Designing a minibinder against a transcriptional activator from Actinophytocola oryzae

The site on this Actinophytocola oryzae transcriptional activator poses a mixed chemical problem. Its helices present a nonpolar surface rich in leucine and valine, bordered by arginine, aspartate and histidine, so a binder must cover the former while accommodating the charged and polar groups nearby. All structures and binding changes here are computational predictions, not measurements.

Target sequence: MARGPAQALSLVDALAMDKRLTGHHRLHAVRAHLLEMSGDTEGALAEYRLAAGLTRSLPEQRYLHTRAAALATRTRHPSWPARPGQPG

Starting binder, 76 residues: SEEEEEEEEILRRIRILARKLRRIARYFPPYRPIVRSLYSLISGGDPSIYEPLLGLIEIIIEVYGEDVEEEEEEEQ

In silico complex, binder last:
Amino acid sequence: MARGPAQALSLVDALAMDKRLTGHHRLHAVRAHLLEMSGDTEGALAEYRLAAGLTRSLPEQRYLHTRAAALATRTRHPSWPARPGQPG
Amino acid sequence: SEEEEEEEEILRRIRILARKLRRIARYFPPYRPIVRSLYSLISGGDPSIYEPLLGLIEIIIEVYGEDVEEEEEEEQ
Repeated sequence: MARGPAQALSLVDALAMDKRLTGHHRLHAVRAHLLEMSGDTEGALAEYRLAAGLTRSLPEQRYLHTRAAALATRTRHPSWPARPGQPG
Repeated sequence: SEEEEEEEEILRRIRILARKLRRIARYFPPYRPIVRSLYSLISGGDPSIYEPLLGLIEIIIEVYGEDVEEEEEEEQ
């Protein structure tokens, strides 16, 4: 039974009702991580992008966008056609 | 081992912050069930969620920590 991530997500939802916390980028980064652990890749992608939009820190924006891009890449091509016989 | 050192550091950090969480719940009663849920999840023994849970604890303290200090100063 995967109780931990689901209960942690419920806790995040409760915290998000507090308007002093709702706009905090780290809340959404934590949510993205928990959704990723739960296998909800599309939800995680959305939350990573939201967190990146809420912070003014350029290193954090880059990290969060990198996480989002990695997830988007995995969901777009579970198997992709390789170009046959073409060394670069 | 590196894994044991990292886990122990997370738990040590949580123990330090737990005193502040209890004080926040004391002055902001809607946080009492939230803090109880945090303790229950940490005690449940899934180490993979300890780092996300620590992050939530740090956010709560960042937002409410000064308010607790202000309330205690007014009592003096």

The binder meets the target with its second and third helices. Each candidate is made from the parent, the best design so far, and compared with it.

The first candidate has leucine in place of Ile34 in helix 2, with phenylalanine in place of Ile59 and leucine in place of Glu62 in helix 3. It is predicted to weaken binding greatly. In the parent, Ile34 covers the target's Leu11 and Leu15, Ile59 lies against its His24, Arg26 and Leu27, and Glu62 hydrogen-bonds to His24. The candidate cannot be placed reliably on the target, so no individual mutation can be blamed.

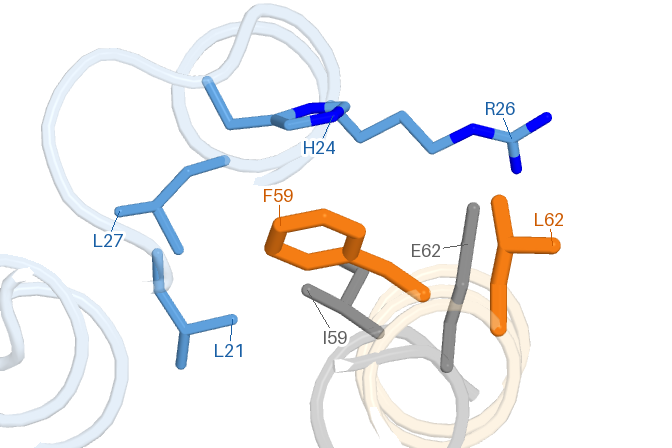
Phenylalanine in place of Ile59 and leucine in place of Glu62 near target Leu21, His24, Arg26 and Leu27, with old side chains gray, new ones orange and target residues blue. Dashes in these pictures mark polar contacts in a single prediction; the text counts only contacts that most of the models share.

Threonine in place of Val63, in helix 3, is predicted to be harmful. It still rests on the target's Arg20 and Leu21, but the backbone hydrogen bond to Arg20 disappears. Binder Leu56 also loses target Leu15, while Ile34 gains Ala14. Threonine resembles valine in shape, so its hydroxyl may be what unsettles the fit.

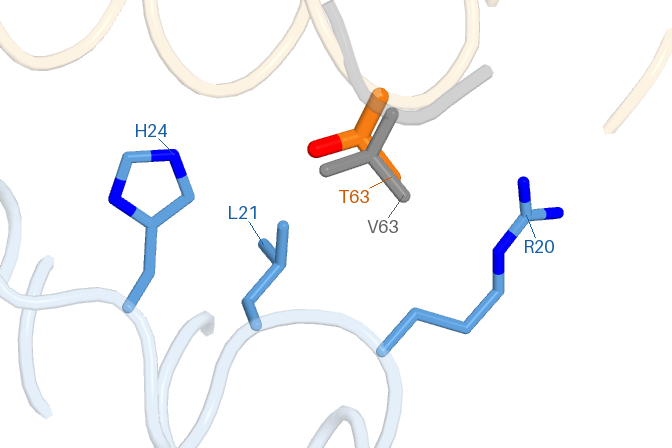
Threonine in place of Val63, beside target Arg20, Leu21 and His24.

Arginine in place of Ser48, early in helix 3, is predicted to strengthen binding. Serine only grazes the target's Met37, whereas arginine brushes Pro5 as well. Its longer reach may help, though such light contacts are a thin explanation. This candidate becomes the parent.

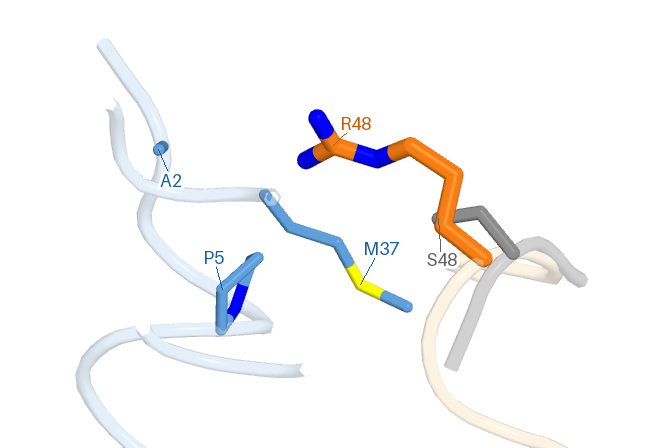
Arginine in place of Ser48, near target Ala2, Pro5 and Met37.

With histidine in place of Pro52 in helix 3, binding is predicted to be much weaker. Proline sits against the target's Leu34 and Met37, and histidine against His33 and Leu34. That modest shift does not readily explain so large a loss.

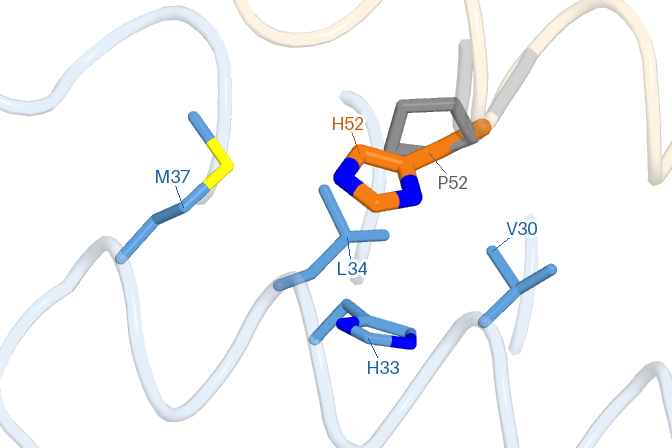
Histidine in place of Pro52, with target Val30, His33, Leu34 and Met37.

Another candidate combines arginine in place of Glu8, isoleucine in place of Leu38 and serine in place of Arg48. The set is predicted to be harmless, with no real gain, and the parent stays. Position 8, in helix 1, has no lasting target contact either way. Isoleucine keeps helix 2 against the target's Leu11, and serine gives up the light touch on Pro5. The other mutations may offset the loss of Arg48.

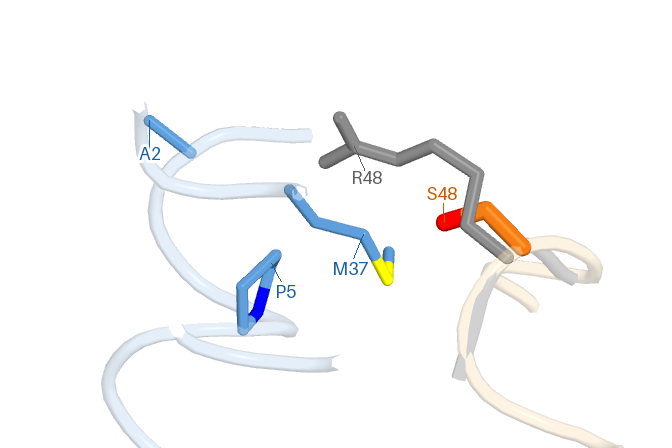
Serine in place of Arg48, near target Ala2, Pro5 and Met37.

Alanine in place of Leu53, glutamine in place of Glu62 and phenylalanine in place of Tyr64, all in helix 3, are together predicted to weaken binding. Alanine loses leucine's faint contact with the target's Ala8 and Leu11, while glutamine skims His24 and Arg26 as glutamate does. Binder Ser37 gains contact with Leu11. Phenylalanine stays on the target's Arg20 but lacks the hydroxyl that hydrogen-bonds to Asp18, a plausible cause that is not tested alone.

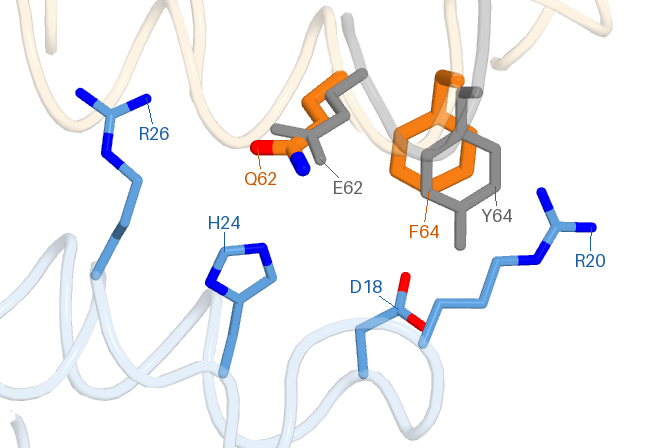
Phenylalanine in place of Tyr64 and glutamine in place of Glu62, with target Asp18, Arg20, His24 and Arg26.

Leucine in place of Ile34, serine in place of Leu41 and glutamate in place of Ile59 are predicted to be very harmful as a set. No dependable binding arrangement emerges. The parent's Leu41, in helix 2, covers the target's Gln7, Ala8 and Leu11. Shrinking it while putting a charge beside the target's Leu27 probably sacrifices nonpolar contact on both helices.

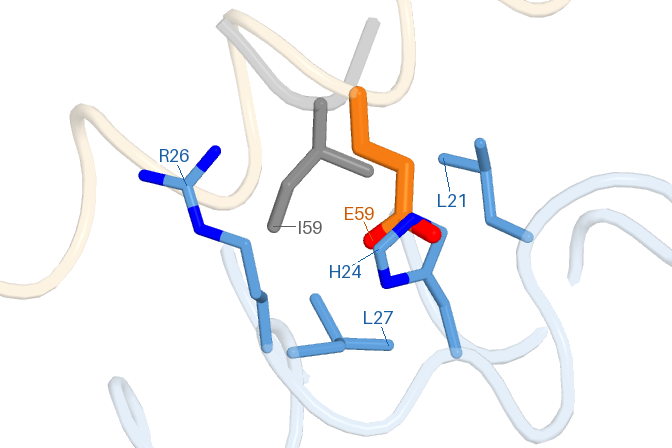
Glutamate in place of Ile59, overlaid on the parent's pose near target Leu21, His24, Arg26 and Leu27.

Arginine in place of Ser37, in helix 2, leaves predicted binding essentially unchanged. Serine scarcely reaches the target's Leu11, whereas arginine lies against it and hydrogen-bonds to Ser10. The cost of ordering a flexible side chain may cancel these gains, and the mutation is not kept.

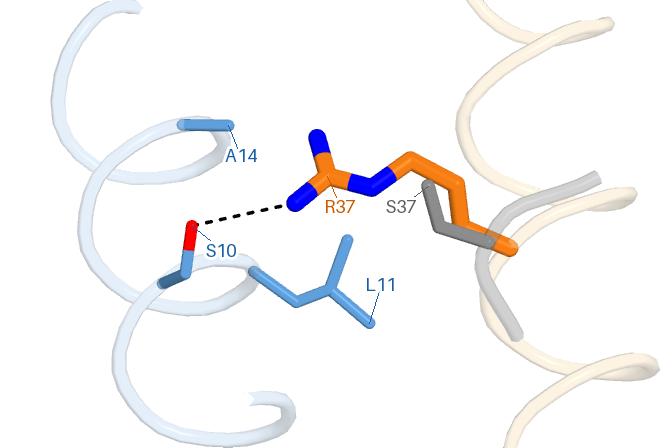
Arginine in place of Ser37, beside target Ser10, Leu11 and Ala14.

A candidate with tryptophan in place of Ile34, tyrosine in place of Ile59 and glutamate in place of Val63 is predicted to bind far more weakly. Its position on the target is uncertain. The rings may fit poorly where the isoleucines lay, and glutamate brings a charge to the spot where valine met the target's Leu21.

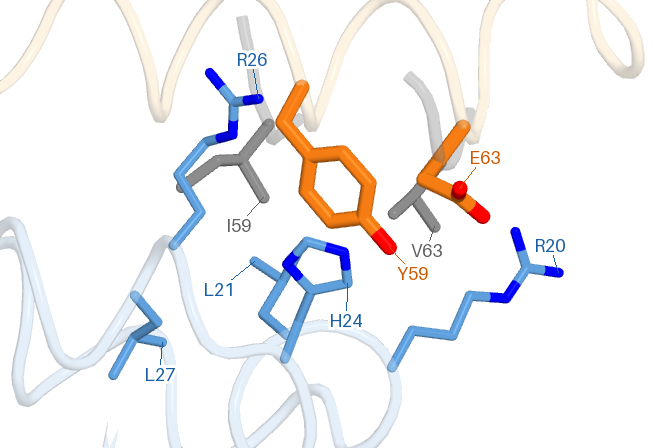
Tyrosine in place of Ile59 and glutamate in place of Val63, with target Arg20, Leu21, His24, Arg26 and Leu27.

Glycine in place of Asp46, valine in place of Leu56 and isoleucine in place of Glu62 are predicted to weaken binding sharply, and the model finds no trustworthy placement. In the parent, the loop residue Asp46 only brushes the target's Gly4 and Pro5, and Glu62 is similarly marginal. Leu56, in helix 3, nestles among the target's Leu11, Val12, Leu15 and Val30. The shorter valine may underfill that space, although its effect is not isolated.

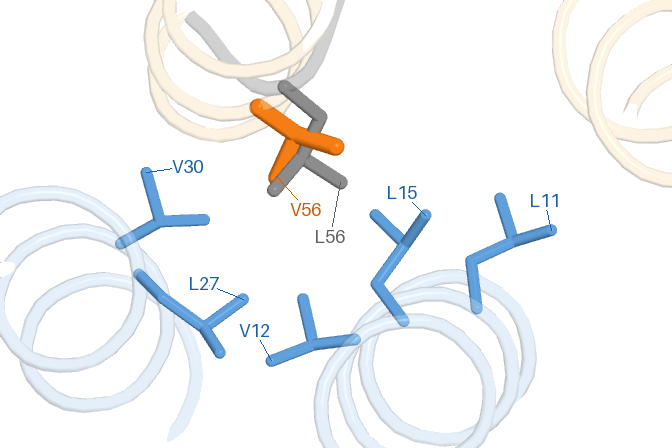
Valine in place of Leu56, among target Leu11, Val12, Leu15, Leu27 and Val30.

The prediction for alanine in place of Glu58, in helix 3, is weaker binding. Glutamate forms a salt bridge with the target's Arg26, while alanine makes no stable contact. Binder Leu38 also slips off target Leu11. The lost charge pair is the likeliest cause.

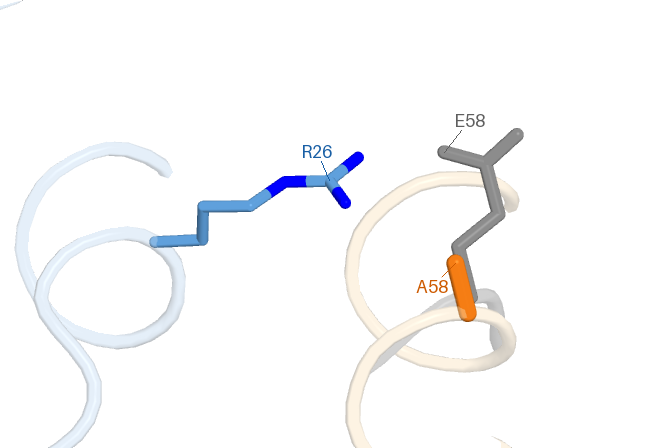
Alanine in place of Glu58, opposite target Arg26.

Combining glutamate in place of Leu41, asparagine in place of Pro52 and isoleucine in place of Val63 is predicted to be strongly harmful. No reliable complex results. Polar groups replace side chains that covered the target's Leu11 and Leu34, which may be costly, but the extra bulk at binder position 63 could also contribute.

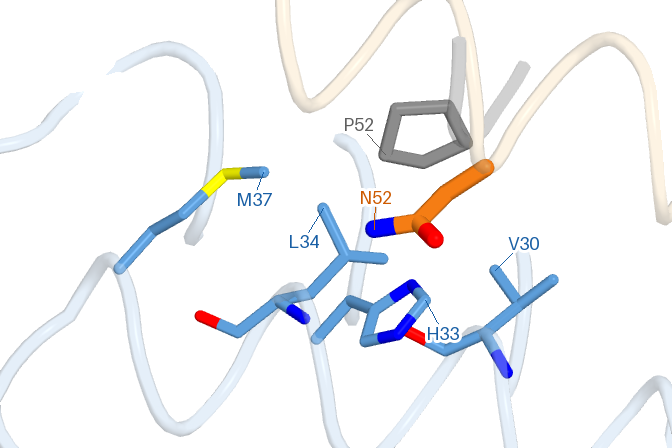
Asparagine in place of Pro52, overlaid on the parent's pose near target Val30, His33, Leu34 and Met37.

Arginine in place of Glu5 and threonine in place of Ile10, in helix 1, plus arginine in place of Glu71, in helix 3, are predicted to be helpful. None of these positions holds a contact with the target before or after, so the interface does not explain the gain. An indirect effect of charge or folding is possible. All three mutations pass into the new parent.

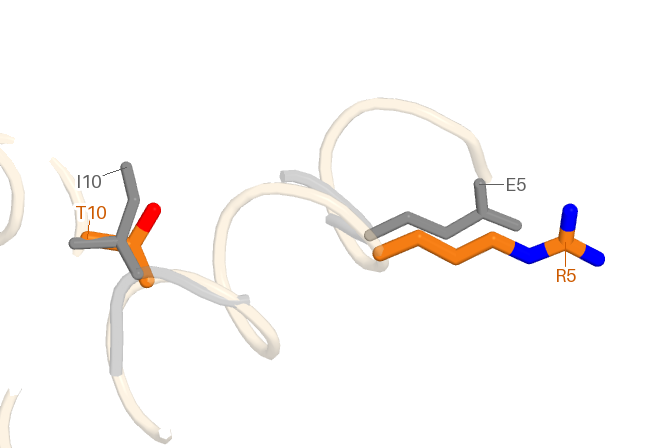
Arginine in place of Glu5 and threonine in place of Ile10, with no target residue close enough to draw.

Methionine in place of Leu41 is predicted to be harmless but no improvement, and is not kept. It covers the same target residues, Gln7, Ala8 and Leu11, although binder Tyr64 no longer packs against Asp18. Another sizeable nonpolar side chain apparently serves here.

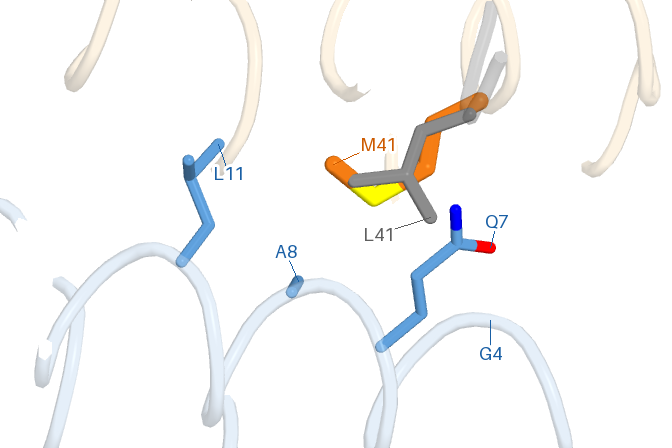
Methionine in place of Leu41, with target Gly4, Gln7, Ala8 and Leu11.

Valine in place of Pro52, tryptophan in place of Glu62 and tyrosine in place of Val63 bring a large predicted drop in binding. Valine keeps the target's Leu34 and trades Met37 for Val30, while binder Leu41 gains Gly4. Tryptophan loses the hydrogen bond to the target's His24. Tyrosine reaches His24 but gives up the backbone hydrogen bond to Arg20. Binder Ile59 also loses His24 and Leu27, suggesting that the large rings disturb the seating of helix 3.

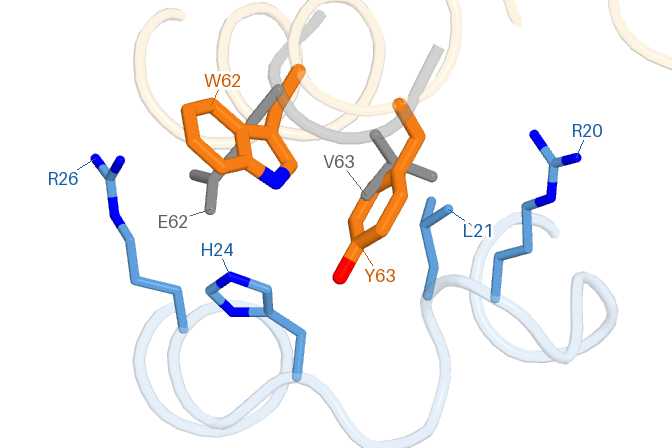
Tyrosine in place of Val63 and tryptophan in place of Glu62, with target Arg20, Leu21, His24 and Arg26.

Isoleucine in place of Leu38, histidine in place of Pro52 and alanine in place of Gly55 are together predicted to strengthen binding, and are kept. Isoleucine firms up a faint contact with the target's Leu11. Histidine again meets His33 and Leu34 instead of Leu34 and Met37, and binder Arg48 now settles on Met37. Alanine, in helix 3, skims the target's Arg26 and Val30 as glycine did, but may steady the helix. Since histidine alone was predicted to be very harmful in an earlier parent, its effect appears to depend on context, and no single mutation earns the credit.

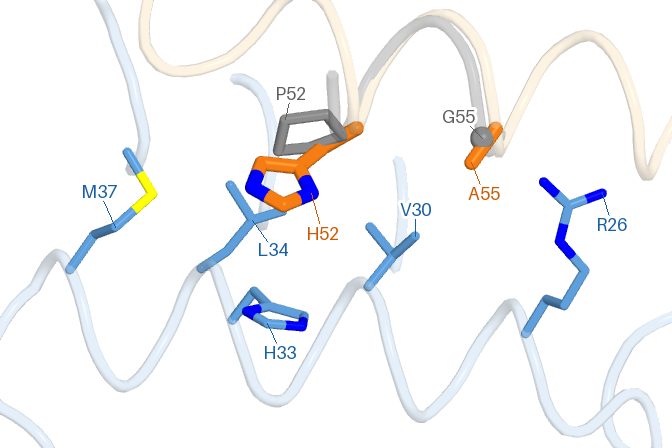
Histidine in place of Pro52 and alanine in place of Gly55, with target Arg26, Val30, His33, Leu34 and Met37.

This candidate is the best overall, carrying Arg5, Thr10, Ile38, Arg48, His52, Ala55 and Arg71. Its interface is modelled with confidence, and it is predicted to bind far better than the starting design.

Final binder: SEEEREEEETLRRIRILARKLRRIARYFPPYRPIVRSIYSLISGGDPRIYEHLLALIEIIIEVYGEDVEEREEEEQ

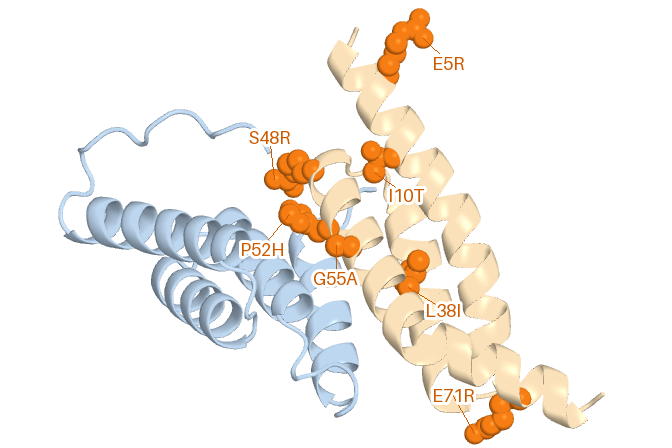
The final complex, with the target pale blue, the binder pale orange and side chains that differ from the start as orange spheres.

The predictions favor a binder that covers the target's nonpolar surface around Leu11, Leu15 and Leu27 with medium-sized hydrophobic side chains. Binder Ile34, Ile38, Leu56, Ile59 and Ile60 do this, along with leucine or methionine at 41. Around the edge, they favor Glu58 paired with the target's Arg26 and Val63 against its Arg20 and Leu21. They probably favor Tyr64 for its hydrogen bond to Asp18 too. Binder Tyr31 also bonds to Asp18 and Asp67 pairs with Arg20, though neither is varied. Near the target's Pro5 and Met37, arginine is modestly preferred at binder position 48.

The predictions argue against removing the charge at 58, using threonine at 63, or adding histidine at 52 on its own. Large rings at 34, 59, 62 or 63, polar side chains at 41 or 59, and a shorter side chain at 56 also look best avoided, though that evidence comes only from combined mutations.